Substitutions in a nanobody designed against an XRE family regulator

The target is an XRE family transcriptional regulator from Corynebacterium.

Target sequence: MTYRLRADVLDEAIEITGAKSDDQLGQAFLDRTGQTVRNWRFGKTAPDLASVAKLQRITGRAFEDMVDIAETSAA

Starting nanobody, numbered sequentially along the chain: QVQLVESGGGLVQPGGRLRLSCAASGFIFSKQVIQWYRQSPGTERELVAAISGTGLETDYGDSVKGRFTISRDNAKTTVYLEMNSLKPEDTATYYCSAYIGGRDYWGRGTQVTVSS

Predicted starting complex, target first:
């Protein structure tokens, strides 16, 4: 089952942390490159559980509101 | 109901310009990444460009970097693709898309033909 980080989670994390970009969010708060964060944002890759947990702590979102599970993946 | 409607395609000469529009409705536009894809007959769809909900982050396919620019106007719920220095290989049907709630949504596409 494939999941994707909801892109507005990253927008919210940027607003909350005061980061100016995916680069700054990644480097300063996630120990990740900006390109890794952009890959999550544009659906090229899914974040690992540790990164999801860090984003959850930043945003305060319920875990189920942080990701979308592919609706048609079961077919 | 999610709707994405592309417009602005046409026939242009090599070196020409076009601006595509994607009018969106039925979802919270400012929260969603919007993407442009293109497809030529006999090929798979390829990513052309993507833009974040805020407009601050963008991505481009390698073949269009430096020639195409994606932008958005959240007040008009519209995404644009400005295409410059068009080449015959840019000939394709261009689609906008969004991934919402685990599902891909696609417009019907707009045809771009670059030919002398």
């Amino acid at each position: 089952m494939t999941y994707r980080l909801r892109a507005d989670v990253l927008d919210e994390a940027i607003e909350i942390t005061g980061a100016k970009s995916d680069d700054q969010l990644g480097q300063a708060f996630l120990d990740r490159t900006g390109q890794t964060v952009r890959n999550w944002r544009f659906g090229k890759t899914a974040p690992d559980l540790a990164s999801v947990a860090k984003l959850q702590r930043i945003t305060g979102r319920a875990f189920e509101d942080m990701v979308d599970i592919a609706e048609t993946s079961a077919a | 109901q999610v709707q994405l409607v592309e417009s602005g395609g046409g026939l242009v000469q090599p070196g020409g310009r076009l601006r595509l529009s994607c009018a969106a409705s039925g979802f919270i536009f400012s929260k969603q990444v919007i993407q442009w894809y293109r497809q030529s007959p006999g090929t798979e769809r390829e990513l052309v460009a993507a833009i974040s909900g805020t407009g601050l982050e963008t991505d481009y396919g390698d073949s269009v970097k430096g020639r195409f620019t994606i932008s958005r106007d959240n007040a008009k719920t519209t995404v644009y693709l400005e295409m410059n220095s068009l080449k015959p290989e840019d000939t394709a049907t261009y689609y906008c898309s969004a991934y919402i709630g685990g599902r891909d949504y696609w417009g019907r596409g707009t045809q771009v033909t670059v030919s002398s």

All structures and outcomes here are computed predictions, not measurements.

1. What does Q32E do in the nanobody's CDR1, where Q32 has no steady contact with the target? Result: Predicted affinity increases, and this candidate becomes the parent, the design that further substitutions build on. E32 has no steady contact either, so the contacts do not explain the gain.

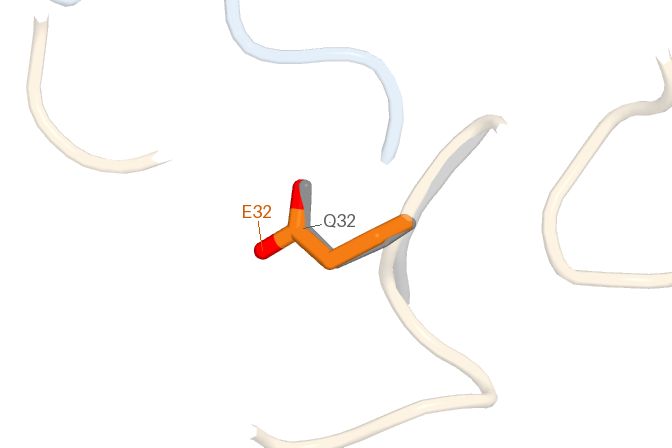
Q32E, with the old side chain gray and the new one orange; target residues, blue in close-ups, are too distant to appear here. Throughout, dashed lines are the polar contacts of just the one model drawn; only those that persist from model to model count as bonds in the text.

2. How do I51W and E57D fare together in CDR2? I51 only grazes target F42, while E57 lies against target D22 and R41 and hydrogen-bonds to the backbone of D22, despite their like charges. Result: The candidate ranks far lower, and the parent stays. No reliable binding pose emerges. Tryptophan may be too bulky, or aspartate too short to reach the D22 backbone, but the two effects cannot be separated.

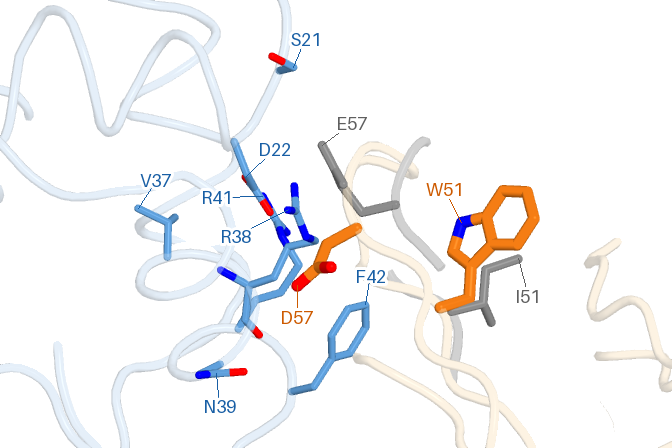
I51W and E57D laid onto the parent's pose, with target residues including D22, R38, R41 and F42.

3. What follows from T58I, at a CDR2 threonine that just brushes target F42? Result: The substitution is predicted to be harmless, but it brings no clear gain and is not kept. I58 touches F42 just as lightly, which suggests that the threonine hydroxyl matters little here.

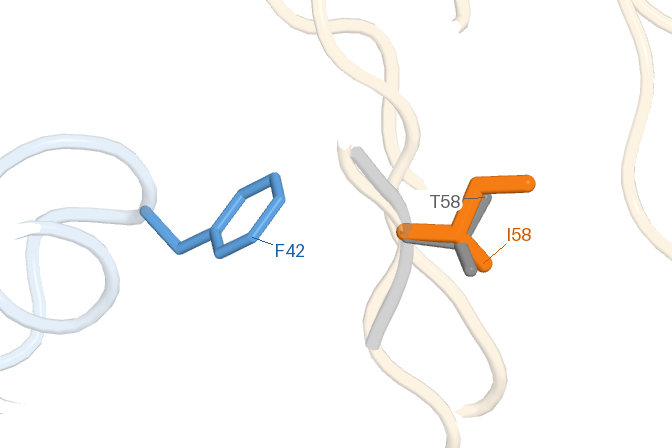
T58I beside target F42.

4. What happens when CDR2 takes L56K and E57F? L56 has no steady target contact, and E57 rests against target D22 and R41, with its hydrogen bond to the D22 backbone. Result: The modelled interface improves, and both substitutions pass into the new parent. F57 lies against target I14, D22 and R41, while K56 skims target I14, A19 and K20. The hydrogen bond is gone, as is the packing of nanobody S52 against R41. Trading an acid near D22 for a ring that reaches nonpolar I14 may outweigh those losses, though neither substitution is tested alone.

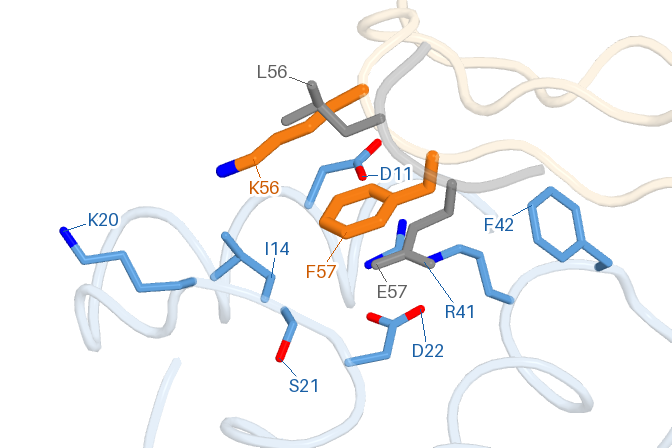
L56K and E57F among target residues including I14, K20, D22 and R41.

5. In CDR3, Y99 leans against target R4. What is the effect of Y99D? Result: Predicted affinity decreases sharply, so Y99 stays. The nanobody can no longer be placed on the target with confidence. Aspartate could in principle pair with arginine, but it is short and lacks the broad aromatic face that probably suits R4.

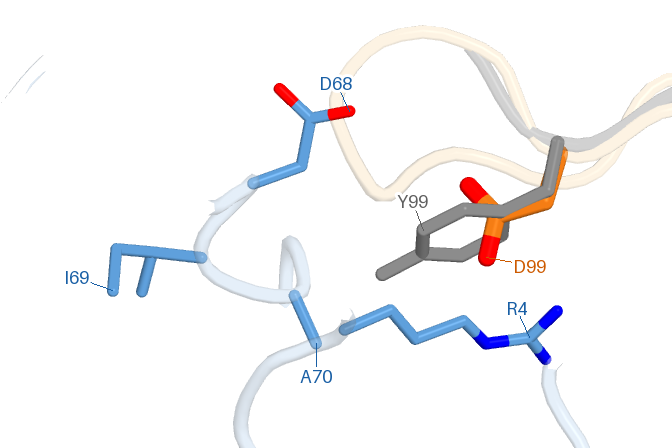
Y99D laid onto the parent's pose, near target R4, D68, I69 and A70.

6. What comes of pairing Q35L in CDR1 with G102S in CDR3? Q35 is in faint contact with target F42, and G102 forms a backbone-to-backbone hydrogen bond with target E71. Result: The pair is predicted to be very harmful and is dropped. The binding pose becomes uncertain. Glycine allows backbone shapes that other residues resist, so serine might disturb the bond to E71, although the leucine could also be responsible.

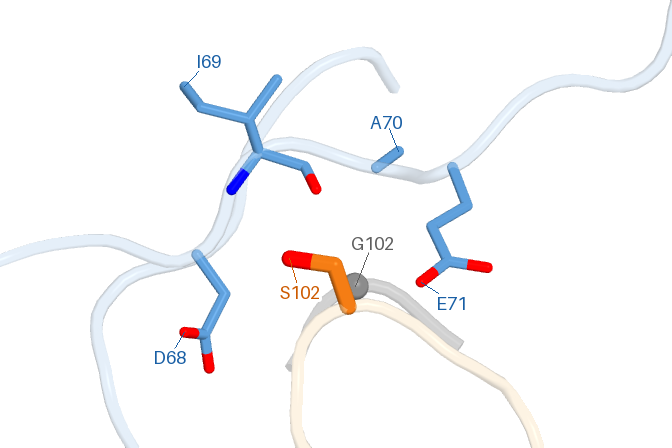
G102S laid onto the parent's pose, alongside target D68, I69, A70 and E71.

7. Does I28T make a difference, at a CDR1 position without lasting target contact? Result: The candidate ranks about level with the parent, which is retained. T28 likewise has no steady partner, consistent with a position outside the interface that accepts a smaller, more polar residue.

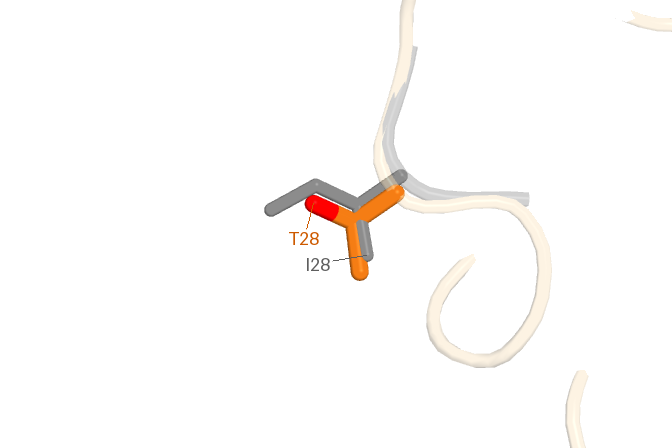
I28T, with no target residue near enough to be drawn.

8. How does the design respond to F57W with G102A? In CDR2, F57 sits against target I14, D22 and R41, and in CDR3, G102 bonds to the backbone of target E71. Result: The modelled interface deteriorates badly, and neither substitution is kept. No dependable pose is found. Another candidate lacking G102 has now fared poorly, which fits a need for glycine, but the larger ring at 57 is also a possible cause.

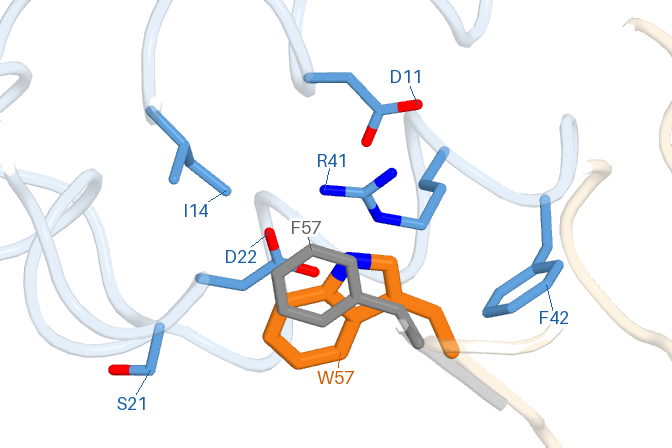
F57W with target D11, I14, S21, D22, R41 and F42.

9. What about Y99E, which puts a longer acid in place of the CDR3 tyrosine resting on target R4? Result: This candidate ranks far lower and is set aside, with no trustworthy placement on the target. Since both acids fare poorly, the short reach of aspartate is unlikely to be the whole explanation. The position probably depends on tyrosine's packing, and an acid might also be repelled by nearby target D68.

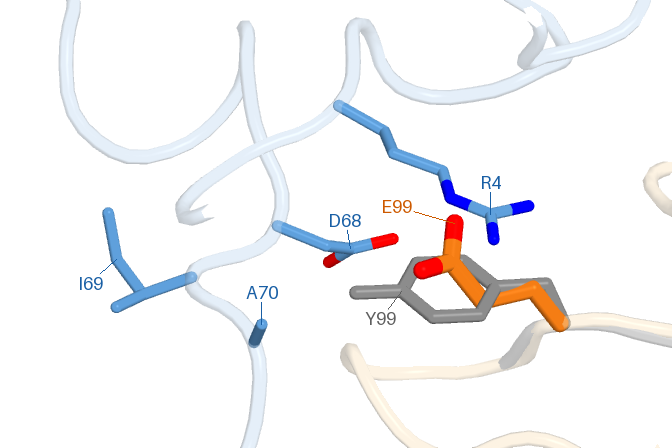
Y99E laid onto the parent's pose, near target R4, D68, I69 and A70.

10. What do I51L in CDR2 and D104Y in CDR3 do together? I51 lightly touches target F42, and D104 has no steady partner on the target. Result: Predicted affinity is essentially unchanged, and the parent stays. L51 keeps the light touch, Y104 hydrogen-bonds to target R4, and nanobody F57 gains packing against F42. Added contacts do not necessarily make a design rank higher.

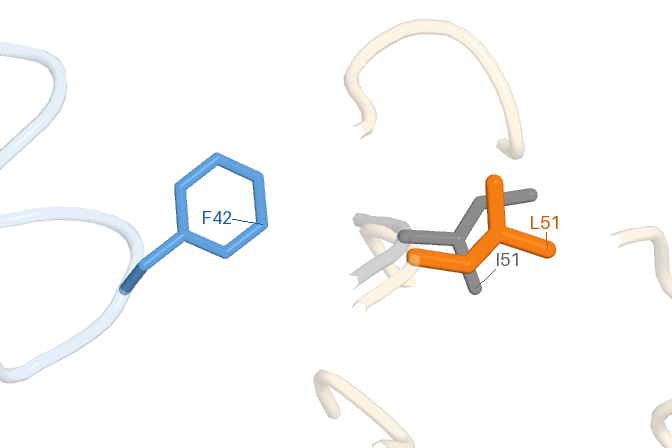
I51L beside target F42.

11. What if K31S and D104S put serines into CDR1 and CDR3? K31 lies against target D8, whereas D104 makes no consistent contact. Result: Predicted affinity decreases greatly, and the pair is discarded. S31 hardly reaches D8, and S104 finds no partner. Losing a long, positive side chain beside an acidic residue is a plausible cause, though this candidate does not isolate it.

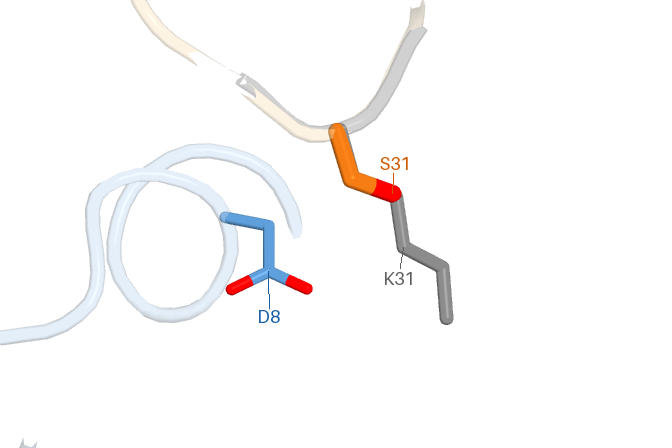
K31S beside target D8.

12. How does V33P combine with G101S? V33 in CDR1 nestles against target A7 and F42, and G101 in CDR3 skims target D68, I69 and E71. Result: The combination is predicted to be strongly harmful and is not carried forward. It yields no convincing pose. Proline restricts the backbone and removes its hydrogen-bond donor, while replacing glycine reduces flexibility, so either could distort a binding loop.

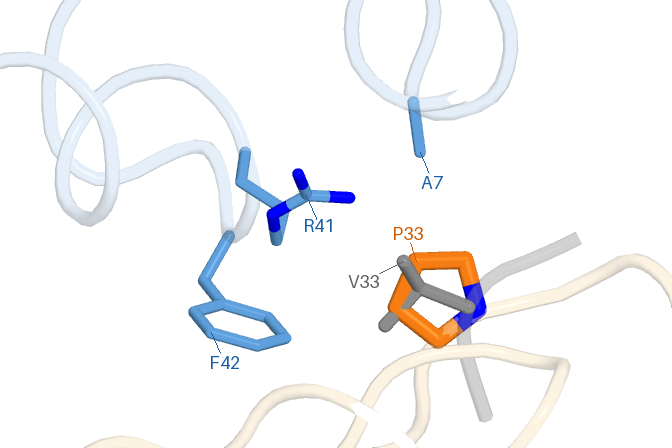
V33P with target A7, R41 and F42.

13. T54 in CDR2 sits against target D11. Where does T54Y leave the design? Result: It ranks far lower, so threonine remains. Although larger, Y54 makes only marginal contact with D11. The ring probably cannot settle into the space that the compact threonine occupies.

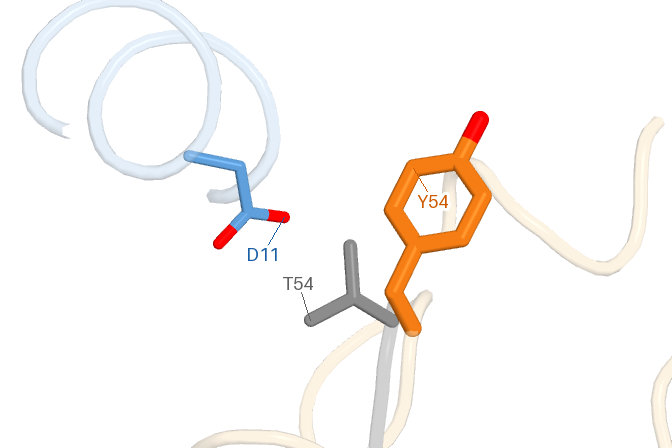
T54Y beside target D11.

14. What do S52Y and F57Y bring to CDR2? S52 is in light contact with target D11, R41 and F42, and F57 presses against target I14, D22 and R41. Result: The modelled interface deteriorates severely, leaving the parent in place. The bound arrangement cannot be predicted reliably. A tyrosine replacing the small S52 could crowd the interface, but its effect is entangled with that of the new hydroxyl at 57.

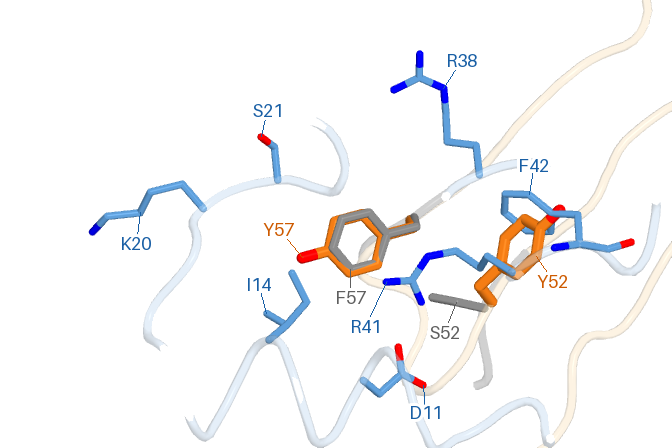
S52Y and F57Y laid onto the parent's pose, with target residues including D11, I14, R41 and F42.

15. What is the outcome of I51L with D59N, both in CDR2? I51 brushes target F42, while D59 rests against F42 and forms a salt bridge with target K44. Result: There is a large decrease in predicted affinity, and neither is adopted. Both positions keep their contacts with F42, but neutral N59 loses the salt bridge. Because I51L is tolerated alongside D104Y in candidate 10, the lost charge is the likelier cause, although D59N is not tested alone.

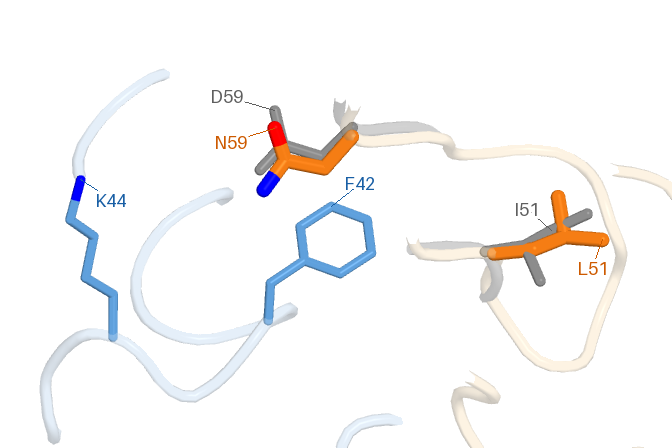
I51L and D59N with target F42 and K44.

16. What does F57Y do by itself, adding a hydroxyl to the CDR2 ring that meets target I14, D22 and R41? Result: It is predicted to be harmful, though less so than the pair in candidate 14, and F57 stays. Y57 hydrogen-bonds to the D22 backbone and lies against target D22, R38, R41 and F42. However, it leaves I14, and nanobody T54 loses its packing against target D11. The hydroxyl may draw the ring toward polar partners at the cost of a better overall fit.

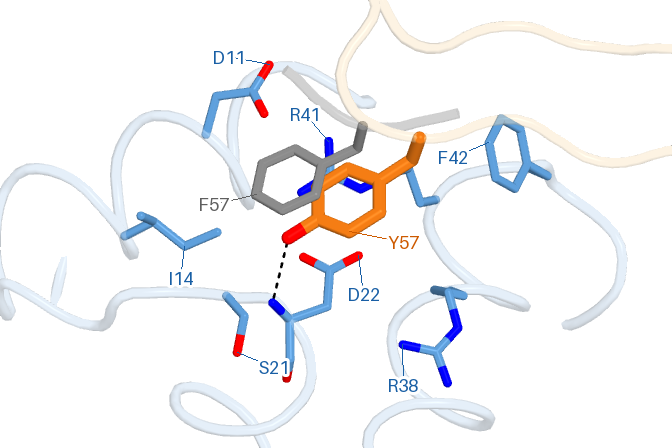
F57Y with target residues including D11, I14, D22, R38, R41 and F42.

17. How do T58F in CDR2 and R103H in CDR3 compare with the parent? T58 grazes target F42, and R103 lies along target E71. Result: The candidate ranks far lower and is dropped. Its pose is too uncertain for contacts to be assigned. Histidine, shorter and mostly neutral, may suit E71 less well than arginine, or phenylalanine may fit poorly at 58.

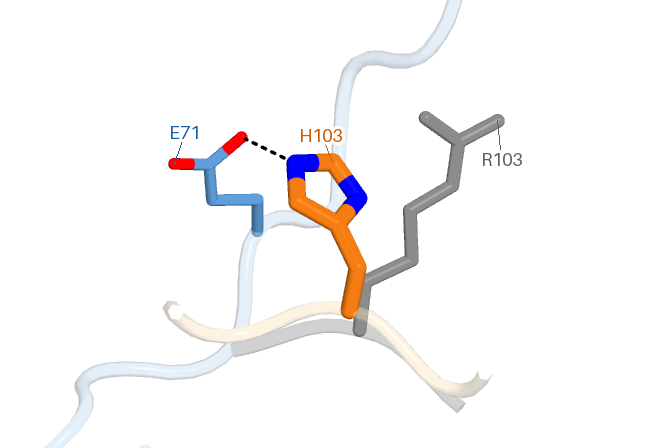
R103H beside target E71.

18. What happens with T58M in CDR2 and D104S in CDR3? T58 makes only glancing contact with target F42, and D104 has no steady contact. Result: Predicted affinity increases, and this candidate becomes the parent. M58 still only brushes F42 and S104 has no steady partner, so the contacts neither explain the gain nor show which substitution supplies it. The presence of D104S here does strengthen the suspicion that K31S causes the loss in candidate 11.

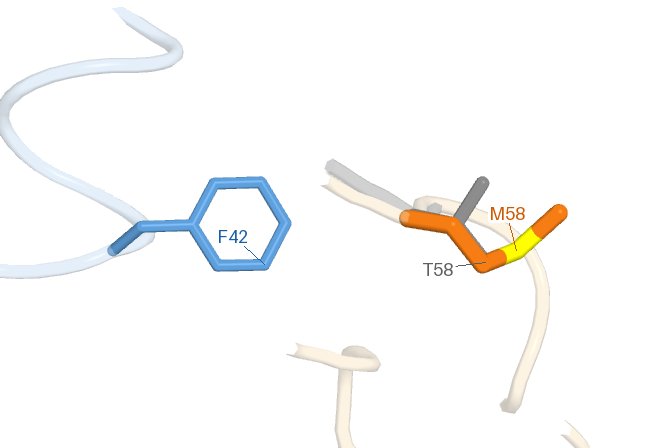
T58M beside target F42.

The best design overall is candidate 18, which carries Q32E, L56K, E57F, T58M and D104S. It ranks far higher than the starting nanobody, and its interface is predicted with confidence.

Final sequence: QVQLVESGGGLVQPGGRLRLSCAASGFIFSKEVIQWYRQSPGTERELVAAISGTGKFMDYGDSVKGRFTISRDNAKTTVYLEMNSLKPEDTATYYCSAYIGGRSYWGRGTQVTVSS

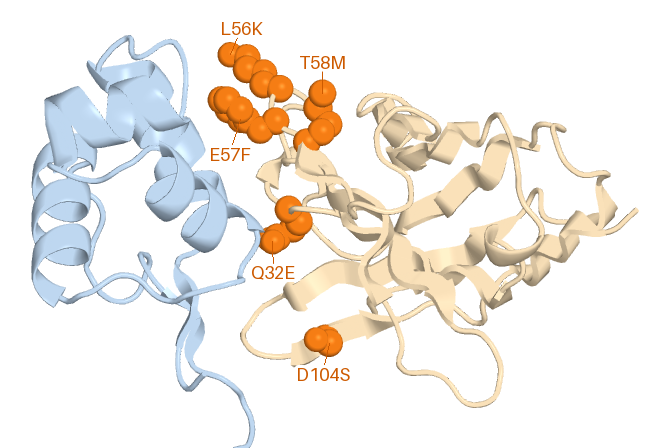
The whole final complex, with the target pale blue, the nanobody pale orange and the side chains that differ from the start as orange spheres.

What does this target want from a binder? The predictions favor compact nonpolar residues around target F42, supplied by nanobody A50 and by V33, which also meets target A7. Beside them, they favor an acid at nanobody position 59 that lies against F42 and pairs with target K44. Phenylalanine is the preferred residue among those tried at nanobody position 57, where in the final design it meets target I14, S21 and R41. A small side chain such as T54 suits target D11, and the long, positive K31 appears to suit target D8. In CDR3, the favored arrangement has the Y99 ring against target R4, G102 bonded to the backbone of target E71, and R103 alongside that same glutamate.

The predictions argue against an acid at nanobody position 99 and against tyrosine at 54 or 57. With less certainty, because these substitutions come in pairs, they also discourage removing the charge at 31, 59 or 103, placing large rings at 51 or 52, putting proline at 33, and replacing the glycines at 101 and 102. Positions with little or no target contact, namely 28, 32, 56, 58 and 104, accept at least some substitutions and appear to offer the most room for variation.